The target is a PIN domain nuclease from the Patescibacteria group, a member of a family of RNA-cutting enzymes.

Target sequence: MVKSKRYLLDTHIFIWWLSDDPRLSTSYRKILTQGENTVYLSIASIWEMYLKQESGKLKFPKELEKIIGKTGFVLLPISFTHLSRLSQLPKLHKDPFDRILIAQAQVEKLVFITDDKKIRQYL

Starting binder, a 68-residue minibinder of three helices: MTEEERRERLERFFRELRDFLRRNFTPEQIDAFLFVMQMIVDELENDPEDPEDIRLARVIRRQIEIIQ

This is the structural model for those sequences.
């Protein structure tokens, strides 16, 4: 009965993965390295990282695209179906990047990997 | 850093994002992404919660211009 699962990364989880940050839990590390799982990385997370790099708040590797390719993570585009769901989400004073990711997780039926307990309660 | 140097660095980062998008996504997918960016700009400009919202909106607006 154990089946591979489909996951969506929170941006901060991906950043912690890249930097081998001890804040990333051992259980999440196992999920991200288990070959049976499909792990998605949203275009919204890539966008957020470029915004943080522009402001000087984040330094990430110059060859980010090649690194993503080595992880086996699947890039997730934004669709107009995701946009429709985003417009229907309640405005609960959430980070706009989190709202985009929540909408995508709901539409694509992905398990959202996040360390934010408030976000997990709404999924 | 001069104002001109800062603008050139910003534009370089945005061109890198544009190139990443074009290599990994279809034009339709990029259009949907641009629409999300514009929706966020509109929200920040029309209903700001603090002054940083206006600054973020300006940055995103420049990204849209570069990516298009």
């Amino acid at each position: 009965m154990v089946k591979s699962k489909r996951y969506l990364l929170d941006t901060h989880i991906f950043i912690w993965w890249l930097s081998d940050d001890p804040r990333l839990s051992t259980s999440y590390r196992k999920i991200l390295t288990q070959g049976e799982n499909t792990v998605y990385l949203s275009i919204a997370s890539i966008w957020e990282m470029y915004l943080k790099q522009e402001s000087g708040k984040l330094k990430f590797p110059k060859e980010l695209e090649k690194i993503i390719g080595k992880t086996g993570f699947v890039l997730l585009p934004i669709s107009f179906t995701h946009l429709s769901r985003l417009s229907q989400l309640p405005k609960l004073h959430k980070d706009p990047f989190d709202r985009i990711l929540i909408a995508q997780a709901q539409v694509e039926k992905l398990v959202f990997i996040t360390d934010d307990k408030k976000i997990r309660q709404y999924l | 850093m001069t104002e001109e140097e800062r603008r050139e660095r910003l534009e370089r980062f945005f061109r890198e994002l544009r190139d990443f998008l074009r290599r990994n996504f279809t034009p339709e997918q990029i259009d949907a992404f641009l629409f999300v960016m514009q929706m966020i700009v509109d929200e920040l400009e029309n209903d700001p919660e603090d002054p940083e919202d206006i600054r973020l909106a300006r940055v995103i607006r420049r990204q849209i211009e570069i990516i298009q």

Every structure and every binding outcome below came from computation; nothing was measured at the bench.

The modelled site was a largely greasy surface. One target helix supplied Ile43, Ile46, Trp47, Tyr50, Leu51 and Glu54; around it lay Glu65 and Ile68 from a second helix, Leu75 from a strand, Pro77 and Ile78 from a loop, and Leu83, Pro96 and Ile100 from further helices. The binder covered this with helix 1 (Phe13, Leu17, Phe20), a loop residue, Phe25, helix 2 (Phe33, Val36, Ile40) and helix 3 (Ile60, Gln63). Charged pairs sat at the rim, such as binder Arg23 with target Glu65. Each mutant below was compared with the parent, the best design so far.

The first mutant combined F25M, F33K and Q63G. In the parent, Phe25 lay against the target's Ile43, Leu75 and Pro77; Phe33 touched Ile43, Trp47 and Ile78; Gln63 hydrogen-bonded to Trp47 and met Leu51. Predicted affinity was far lower, and the parent stayed. The mutant could not be placed reliably on the target, so its new contacts are unknown. A likely contributor was the lysine, whose charge suits a greasy patch poorly, but the three changes were not separated.

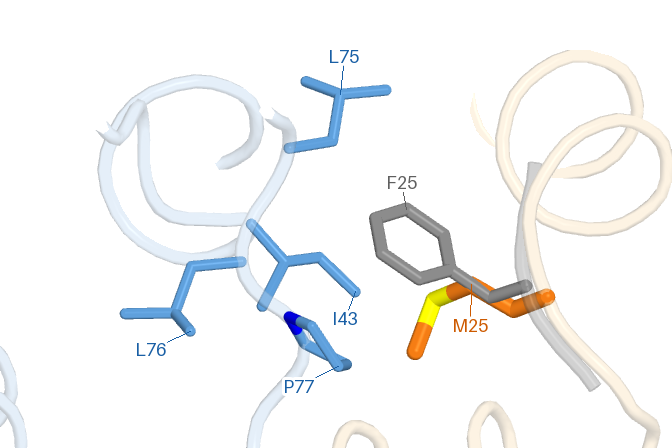
F25M, with the variant laid onto the earlier design's pose, near target Ile43, Leu75, Leu76 and Pro77; the old side chain is gray, the new one orange and the target's residues blue. In every panel, a dashed line is a polar contact in that particular model; only those that persist from model to model count as bonds in the text.

The next mutant paired E16Y with F25W. Glu16, on helix 1, only grazed the target's Tyr50, while Phe25 filled its place by Ile43, Leu75 and Pro77. The pair was disfavored by the calculation, and the parent was kept. Tyr16 reached target Glu65, and Trp25 held Ile43 and Pro77 but lost Leu75. The whole binder shifted, costing Phe13 and Leu17 their contacts. Perhaps the bulkier indole fitted less well, though Tyr16 may share the blame.

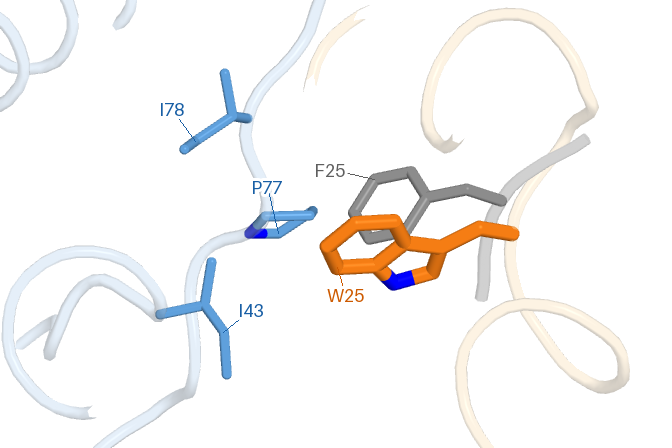
F25W, with the old binder laid onto the new pose, near target Ile43, Pro77 and Ile78.

F33L was a single change in the middle of helix 2, where Phe33 touched the target's Ile43, Trp47 and Ile78. Predicted affinity rose, and the leucine was carried forward. Leu33 kept Ile43 and Trp47 and gave up Ile78. Elsewhere, binder Glu49 gained a salt bridge with target Lys94. A smaller greasy side chain probably suited this spot better than the ring.

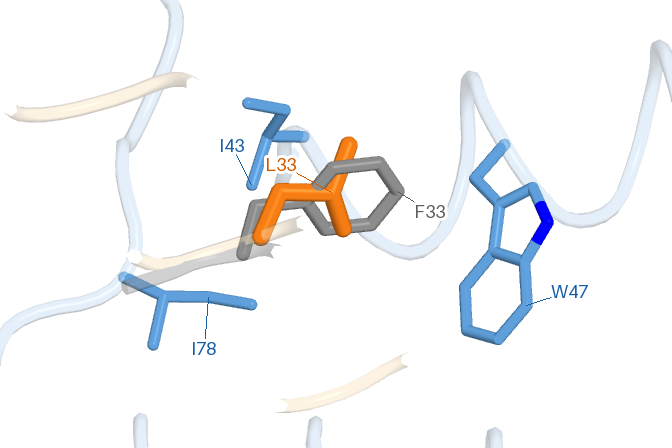
F33L, near target Ile43, Trp47 and Ile78.

A32N and I40V came together, both on helix 2. Ala32 made only marginal contact with the target's Ile78; Ile40 lay against Trp47 and Pro96. The modelled interface improved, and both changes entered the parent. Asn32 hydrogen-bonded to the backbone of Ile78 and also met Leu83, while Val40 kept both of its predecessor's contacts. The new polar contact is a plausible source of the gain, but neither change was tested alone.

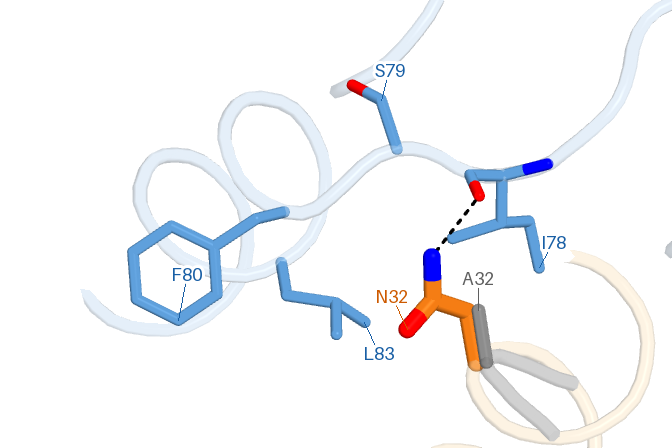
A32N, near target Ile78, Ser79, Phe80 and Leu83.

L17F again tested one position. Leu17, on helix 1, touched the target's Trp47 and Tyr50. The calculation saw practically no difference, so the parent remained. Phe17 kept both partners and added Ile46, but binder Gln63 lost its contact with Leu51. The larger ring was accommodated, with no net benefit in this background.

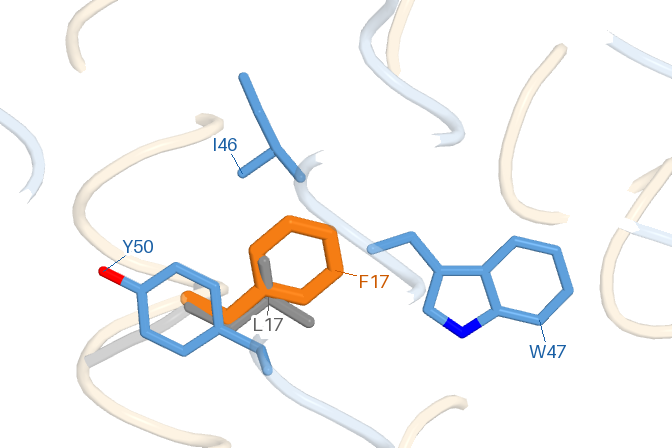
L17F, near target Ile46, Trp47 and Tyr50.

N24H was joined with L33V. Asn24, near the end of helix 1, hydrogen-bonded to the target's Glu65 and touched Leu75; Leu33 bridged Ile43 and Trp47. The pair was predicted to diminish binding, and was dropped. His24 preserved the hydrogen bond and the contact with Leu75. Val33 kept Ile43 but no longer reached Trp47, so the shorter side chain is the likelier weak point.

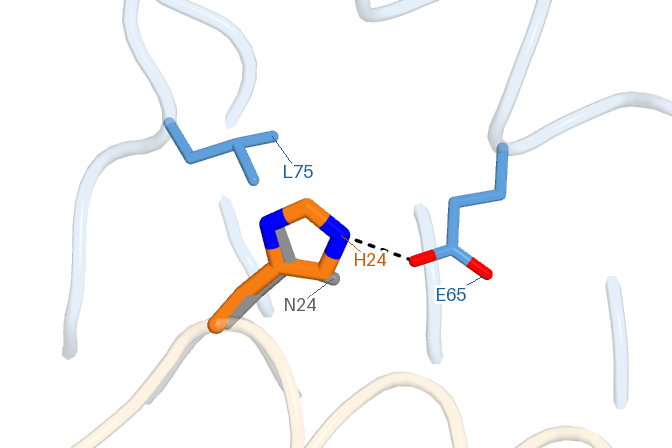
N24H, near target Glu65 and Leu75.

In the next mutant, E49Y and I60G removed two different kinds of contact. Glu49, in the loop before helix 3, formed a salt bridge with target Lys94; Ile60, on helix 3, lay against Trp47 and Leu51. Predicted affinity fell a long way, and the parent stood. Tyr49 only brushed Asp95 and Pro96, and Gly60 hardly met Trp47. Gln63 also lost both of its contacts. Glycine has no side chain to cover a greasy surface, which may explain much of the drop.

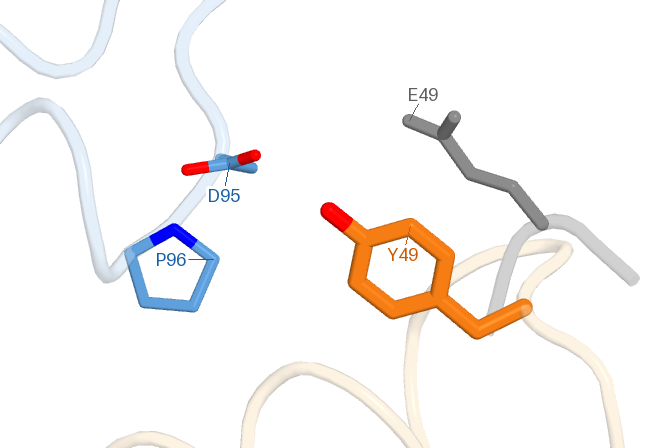
E49Y, with the old binder laid onto the new pose, near target Asp95 and Pro96.

F25D, Q29M and E43Q were then made together. Phe25 touched Ile43, Leu75 and Pro77 of the target, Gln29 touched Pro77, and Glu43 lay marginally near Lys91. The trio was strongly disfavored by the calculation, and none of it was kept. Asp25 held no lasting contact, Met29 stayed on Pro77, and Gln43 remained peripheral. The binder shifted, and Leu17 lost Trp47 and Tyr50. A charged carboxylate in place of a greasy ring is the most probable cause.

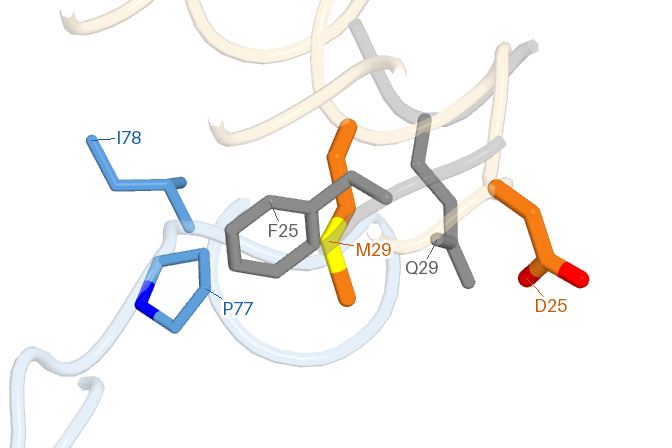
F25D and Q29M, with the old binder laid onto the new pose, near target Pro77 and Ile78.

L10H sat near the start of helix 1, where Leu10 lay against the target's Glu54. Predicted affinity was essentially unchanged, and the parent was retained. His10 kept the contact and added a hydrogen bond to Glu54, while the distant Glu49 lost its salt bridge with Lys94. A polar group beside an acid is reasonable chemistry, but here it brought no clear gain.

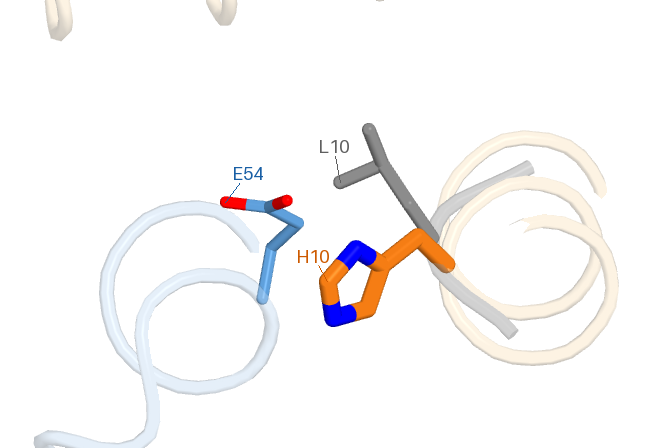
L10H, near target Glu54.

L21R and Q63E put new charges on helices 1 and 3. Leu21 touched the target's Ile43; Gln63 hydrogen-bonded to Trp47 and met Leu51. The modelled interface deteriorated severely, so the parent was unchanged. Arg21 lost Ile43 and only skimmed Trp47, while Glu63 kept its hydrogen bond but lost Leu51. Both changes traded greasy contact for charge, a likely reason for the fall.

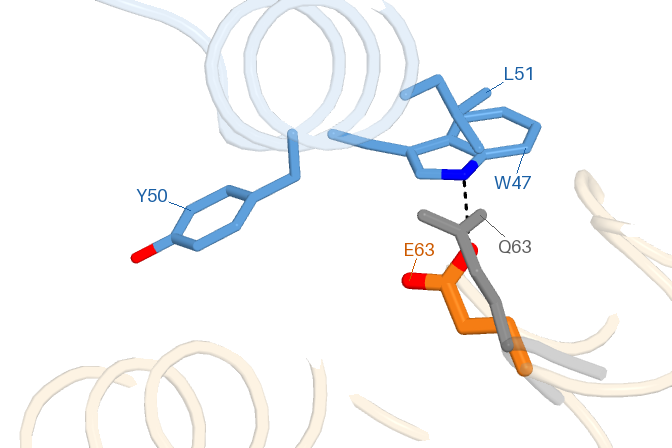
Q63E, near target Trp47, Tyr50 and Leu51.

F20I, N32H and E52F followed as a set. Phe20, on helix 1, touched the target's Ile46, Glu65 and Ile68; Asn32 hydrogen-bonded to the backbone of Ile78 and met Leu83; Glu52 had no steady partner. Predicted affinity was much lower, and the set was discarded. Ile20 lost Ile46 and Ile68 while meeting Tyr50. His32 kept its hydrogen bond but exchanged Leu83 for Ser79 and Phe80, and Phe52 found little to touch. The smaller side chain at 20 may have left part of the greasy surface uncovered.

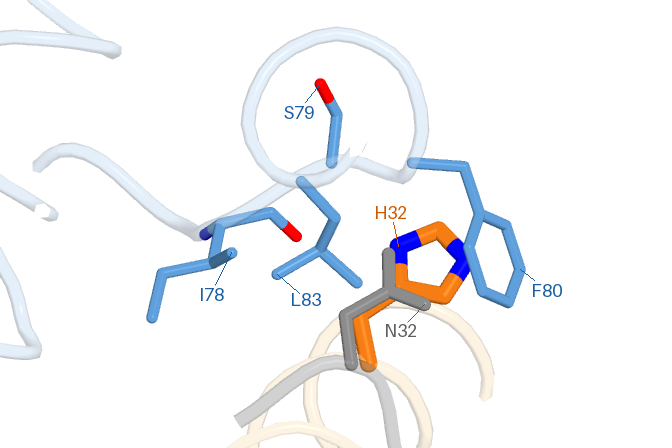
N32H, near target Ile78, Ser79, Phe80 and Leu83.

F20Y was tried with Q63R. Phe20 again covered Ile46, Glu65 and Ile68 of the target, and Gln63 served Trp47 and Leu51. The calculation disfavored this pair too, and the parent held. Tyr20 retained all three contacts. Arg63 formed a salt bridge with Glu54 and touched Trp47, but lost Leu51. The new charge pair evidently did not compensate; the contacts do not show which change did the harm.

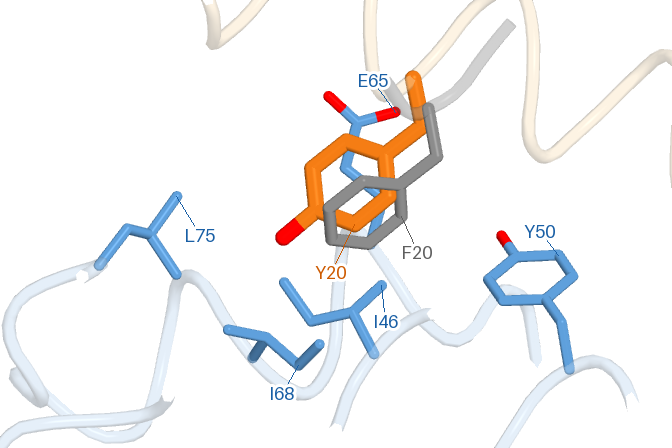
F20Y, near target Ile46, Tyr50, Glu65, Ile68 and Leu75.

F13L, L17F and Q63M brought back the phenylalanine at 17 in new company. Phe13 touched the target's Gln53 and Glu54, Leu17 touched Trp47 and Tyr50, and Gln63 reached Trp47 and Leu51. Predicted affinity was higher, and all three changes joined the parent. Leu13 added Tyr50, Phe17 added Ile46, and Met63 met Trp47 and Leu51 without the hydrogen bond. Since L17F alone had been neutral, the gain probably needed F13L, Q63M or the combination; greasier contact around Trp47 and Tyr50 fits it.

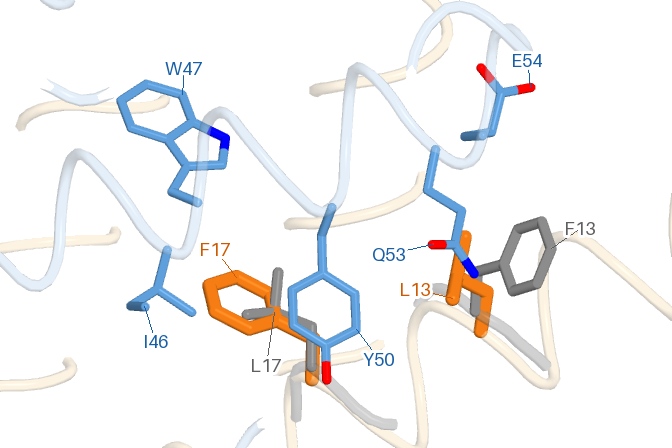
L17F and F13L, near target Ile46, Trp47, Tyr50, Gln53 and Glu54.

F20V, N24L and V36A trimmed or greased three positions. Phe20 now touched the target's Ile46, Glu65, Ile68 and Leu75; Asn24 hydrogen-bonded to Glu65 and met Leu75; Val36, on helix 2, touched Trp47, Ile78, Leu83 and Ile100. Binding was predicted to be about level, and the parent stayed. Val20 kept only Glu65, Leu24 held Glu65 and Leu75 without the hydrogen bond, and Ala36 made only faint contacts. So many losses would suggest a penalty; the contacts do not explain why none appeared.

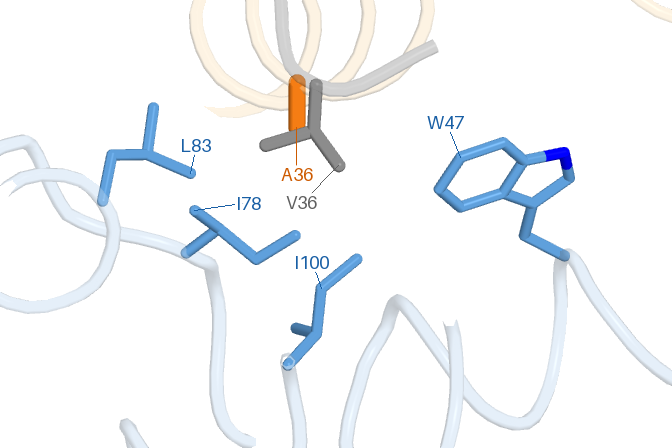
V36A, near target Trp47, Ile78, Leu83 and Ile100.

Q29E, V36L and V40T all lay on helix 2. Gln29 touched the target's Pro77, Val36 its four greasy partners, and Val40 Trp47 and Pro96. The calculation could hardly separate mutant from parent, which was kept. Glu29 and Thr40 preserved their contacts, and Leu36 lost only Ile78. Such similar coverage fits the flat result.

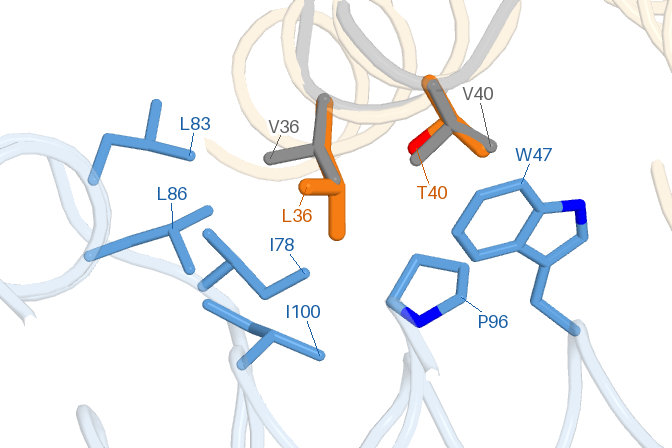
V36L and V40T, near target Trp47, Ile78, Leu83, Leu86, Pro96 and Ile100.

F20E came with Q29W and F35W. Phe20 touched Ile46, Glu65, Ile68 and Leu75 of the target, Gln29 touched Pro77, and Phe35 touched Leu83. The modelled interface was worse, and the parent survived. Trp29 spread over Pro77, Ile78 and Ser79, and Trp35 stayed on Leu83. Glu20, however, left all four old partners for Leu64 and a hydrogen bond to Tyr50. An acid in a greasy position close to the target's own Glu65 is a likely liability.

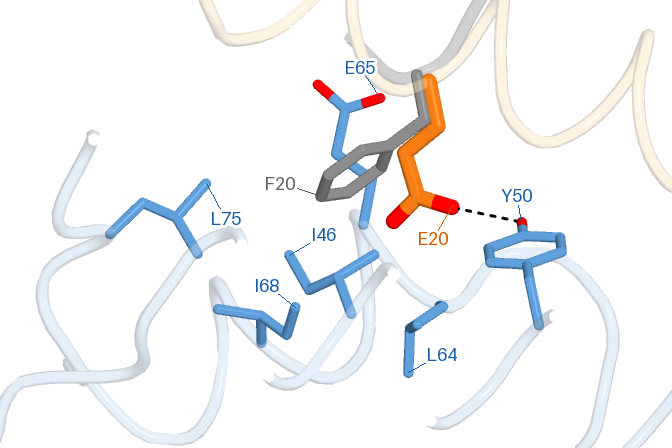
F20E, near target Ile46, Tyr50, Leu64, Glu65, Ile68 and Leu75.

F14A and E49F removed two edge contacts: Phe14 with the target's Glu54, and the salt bridge from Glu49 to Lys94. Predicted affinity barely moved, and the parent was unchanged. Neither Ala14 nor Phe49 held a steady contact, though binder Glu43 gained a salt bridge with Arg99. These rim contacts seem to have contributed little, at least when lost together.

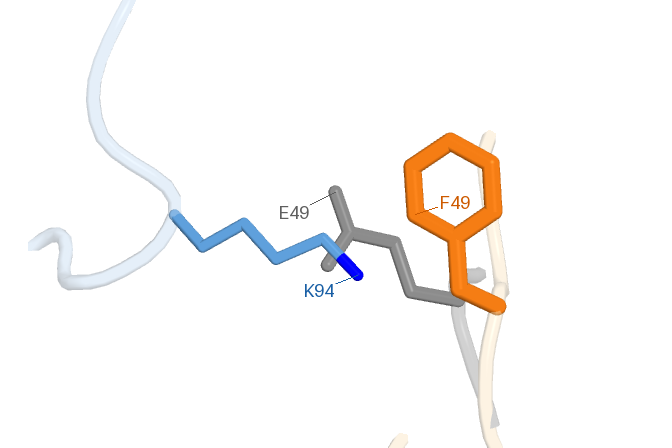
E49F, near target Lys94.

V36Y, R55Y and L56F enlarged helix 2 and altered helix 3. Val36 touched Trp47, Ile78, Leu83 and Ile100 of the target, Arg55 formed a salt bridge with Glu54, and Leu56 touched Leu51. The result was a near tie, so the parent stayed. Tyr36 gained Leu86, Pro96 and a hydrogen bond to the backbone of Pro96, but lost Ile78. Tyr55 replaced the salt bridge with a hydrogen bond, and Phe56 added Phe97. More contacts did not mean higher predicted affinity.

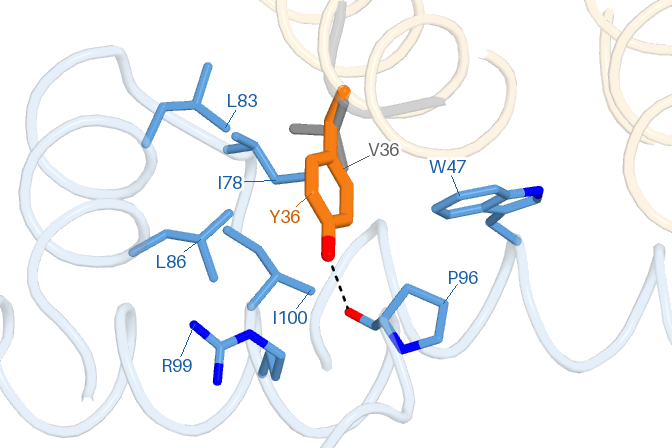
V36Y, near target Trp47, Ile78, Leu83, Leu86, Pro96, Arg99 and Ile100.

V59A shortened a helix 3 residue that lay against the target's Glu54. It left predicted affinity about where it was, and the parent was not replaced. Ala59 made only slight contact with Leu51 and Glu54. Little was probably lost because a greasy side chain gains little beside an acid.

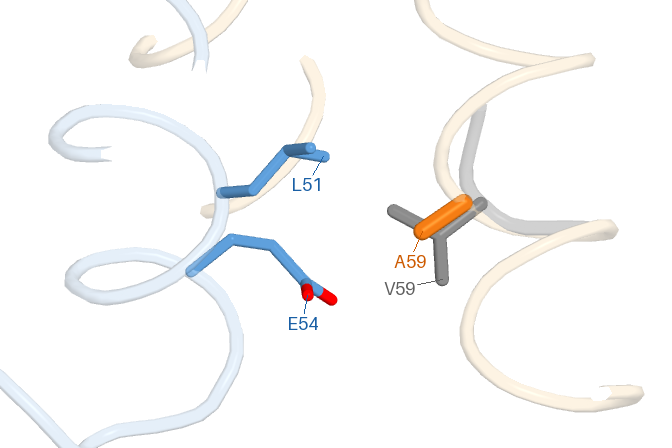
V59A, near target Leu51 and Glu54.

The best design overall was therefore the parent carrying F13L, L17F, A32N, F33L, I40V and Q63M, with predicted affinity far higher than the start's.

Final binder: MTEEERRERLERLFREFRDFLRRNFTPEQIDNLLFVMQMVVDELENDPEDPEDIRLARVIRRMIEIIQ

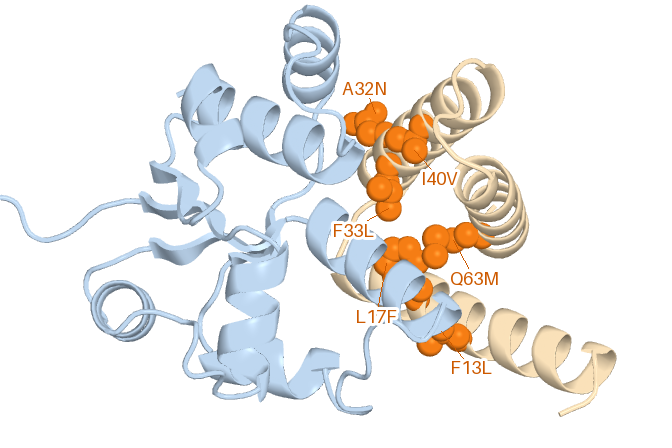
The whole final complex, with the target pale blue, the binder pale orange, and the side chains that differ from the start shown as orange spheres.

What the predictions favor for this target is a greasy core with selective polar contacts. Position 33 gave the clearest lesson: leucine beat phenylalanine on its own, while lysine and valine appeared only in losing combinations. Phe25, over Ile43, Leu75 and Pro77, is best kept, since methionine, tryptophan and aspartate all came in mutants that fell, though never alone. Phe20 is a sound default; valine was tolerated in company, whereas isoleucine, tyrosine and glutamate accompanied losses. Around Trp47 and Leu51, keep Ile60 and prefer methionine at 63, where glycine, glutamate and arginine all belonged to weaker mutants. Leu21 should probably stay greasy. Asn32, reaching the backbone of Ile78, is a promising polar contact, though its gain was shared with I40V.

Other positions look forgiving: 36 accepted alanine, leucine and tyrosine within mixed mutants, 10 accepted histidine, and 59 accepted alanine. The salt bridge to Lys94 appears dispensable. Above all, avoid placing charge or glycine where the binder must cover the greasy centre, and do not expect an added contact at the rim to repay a loss there.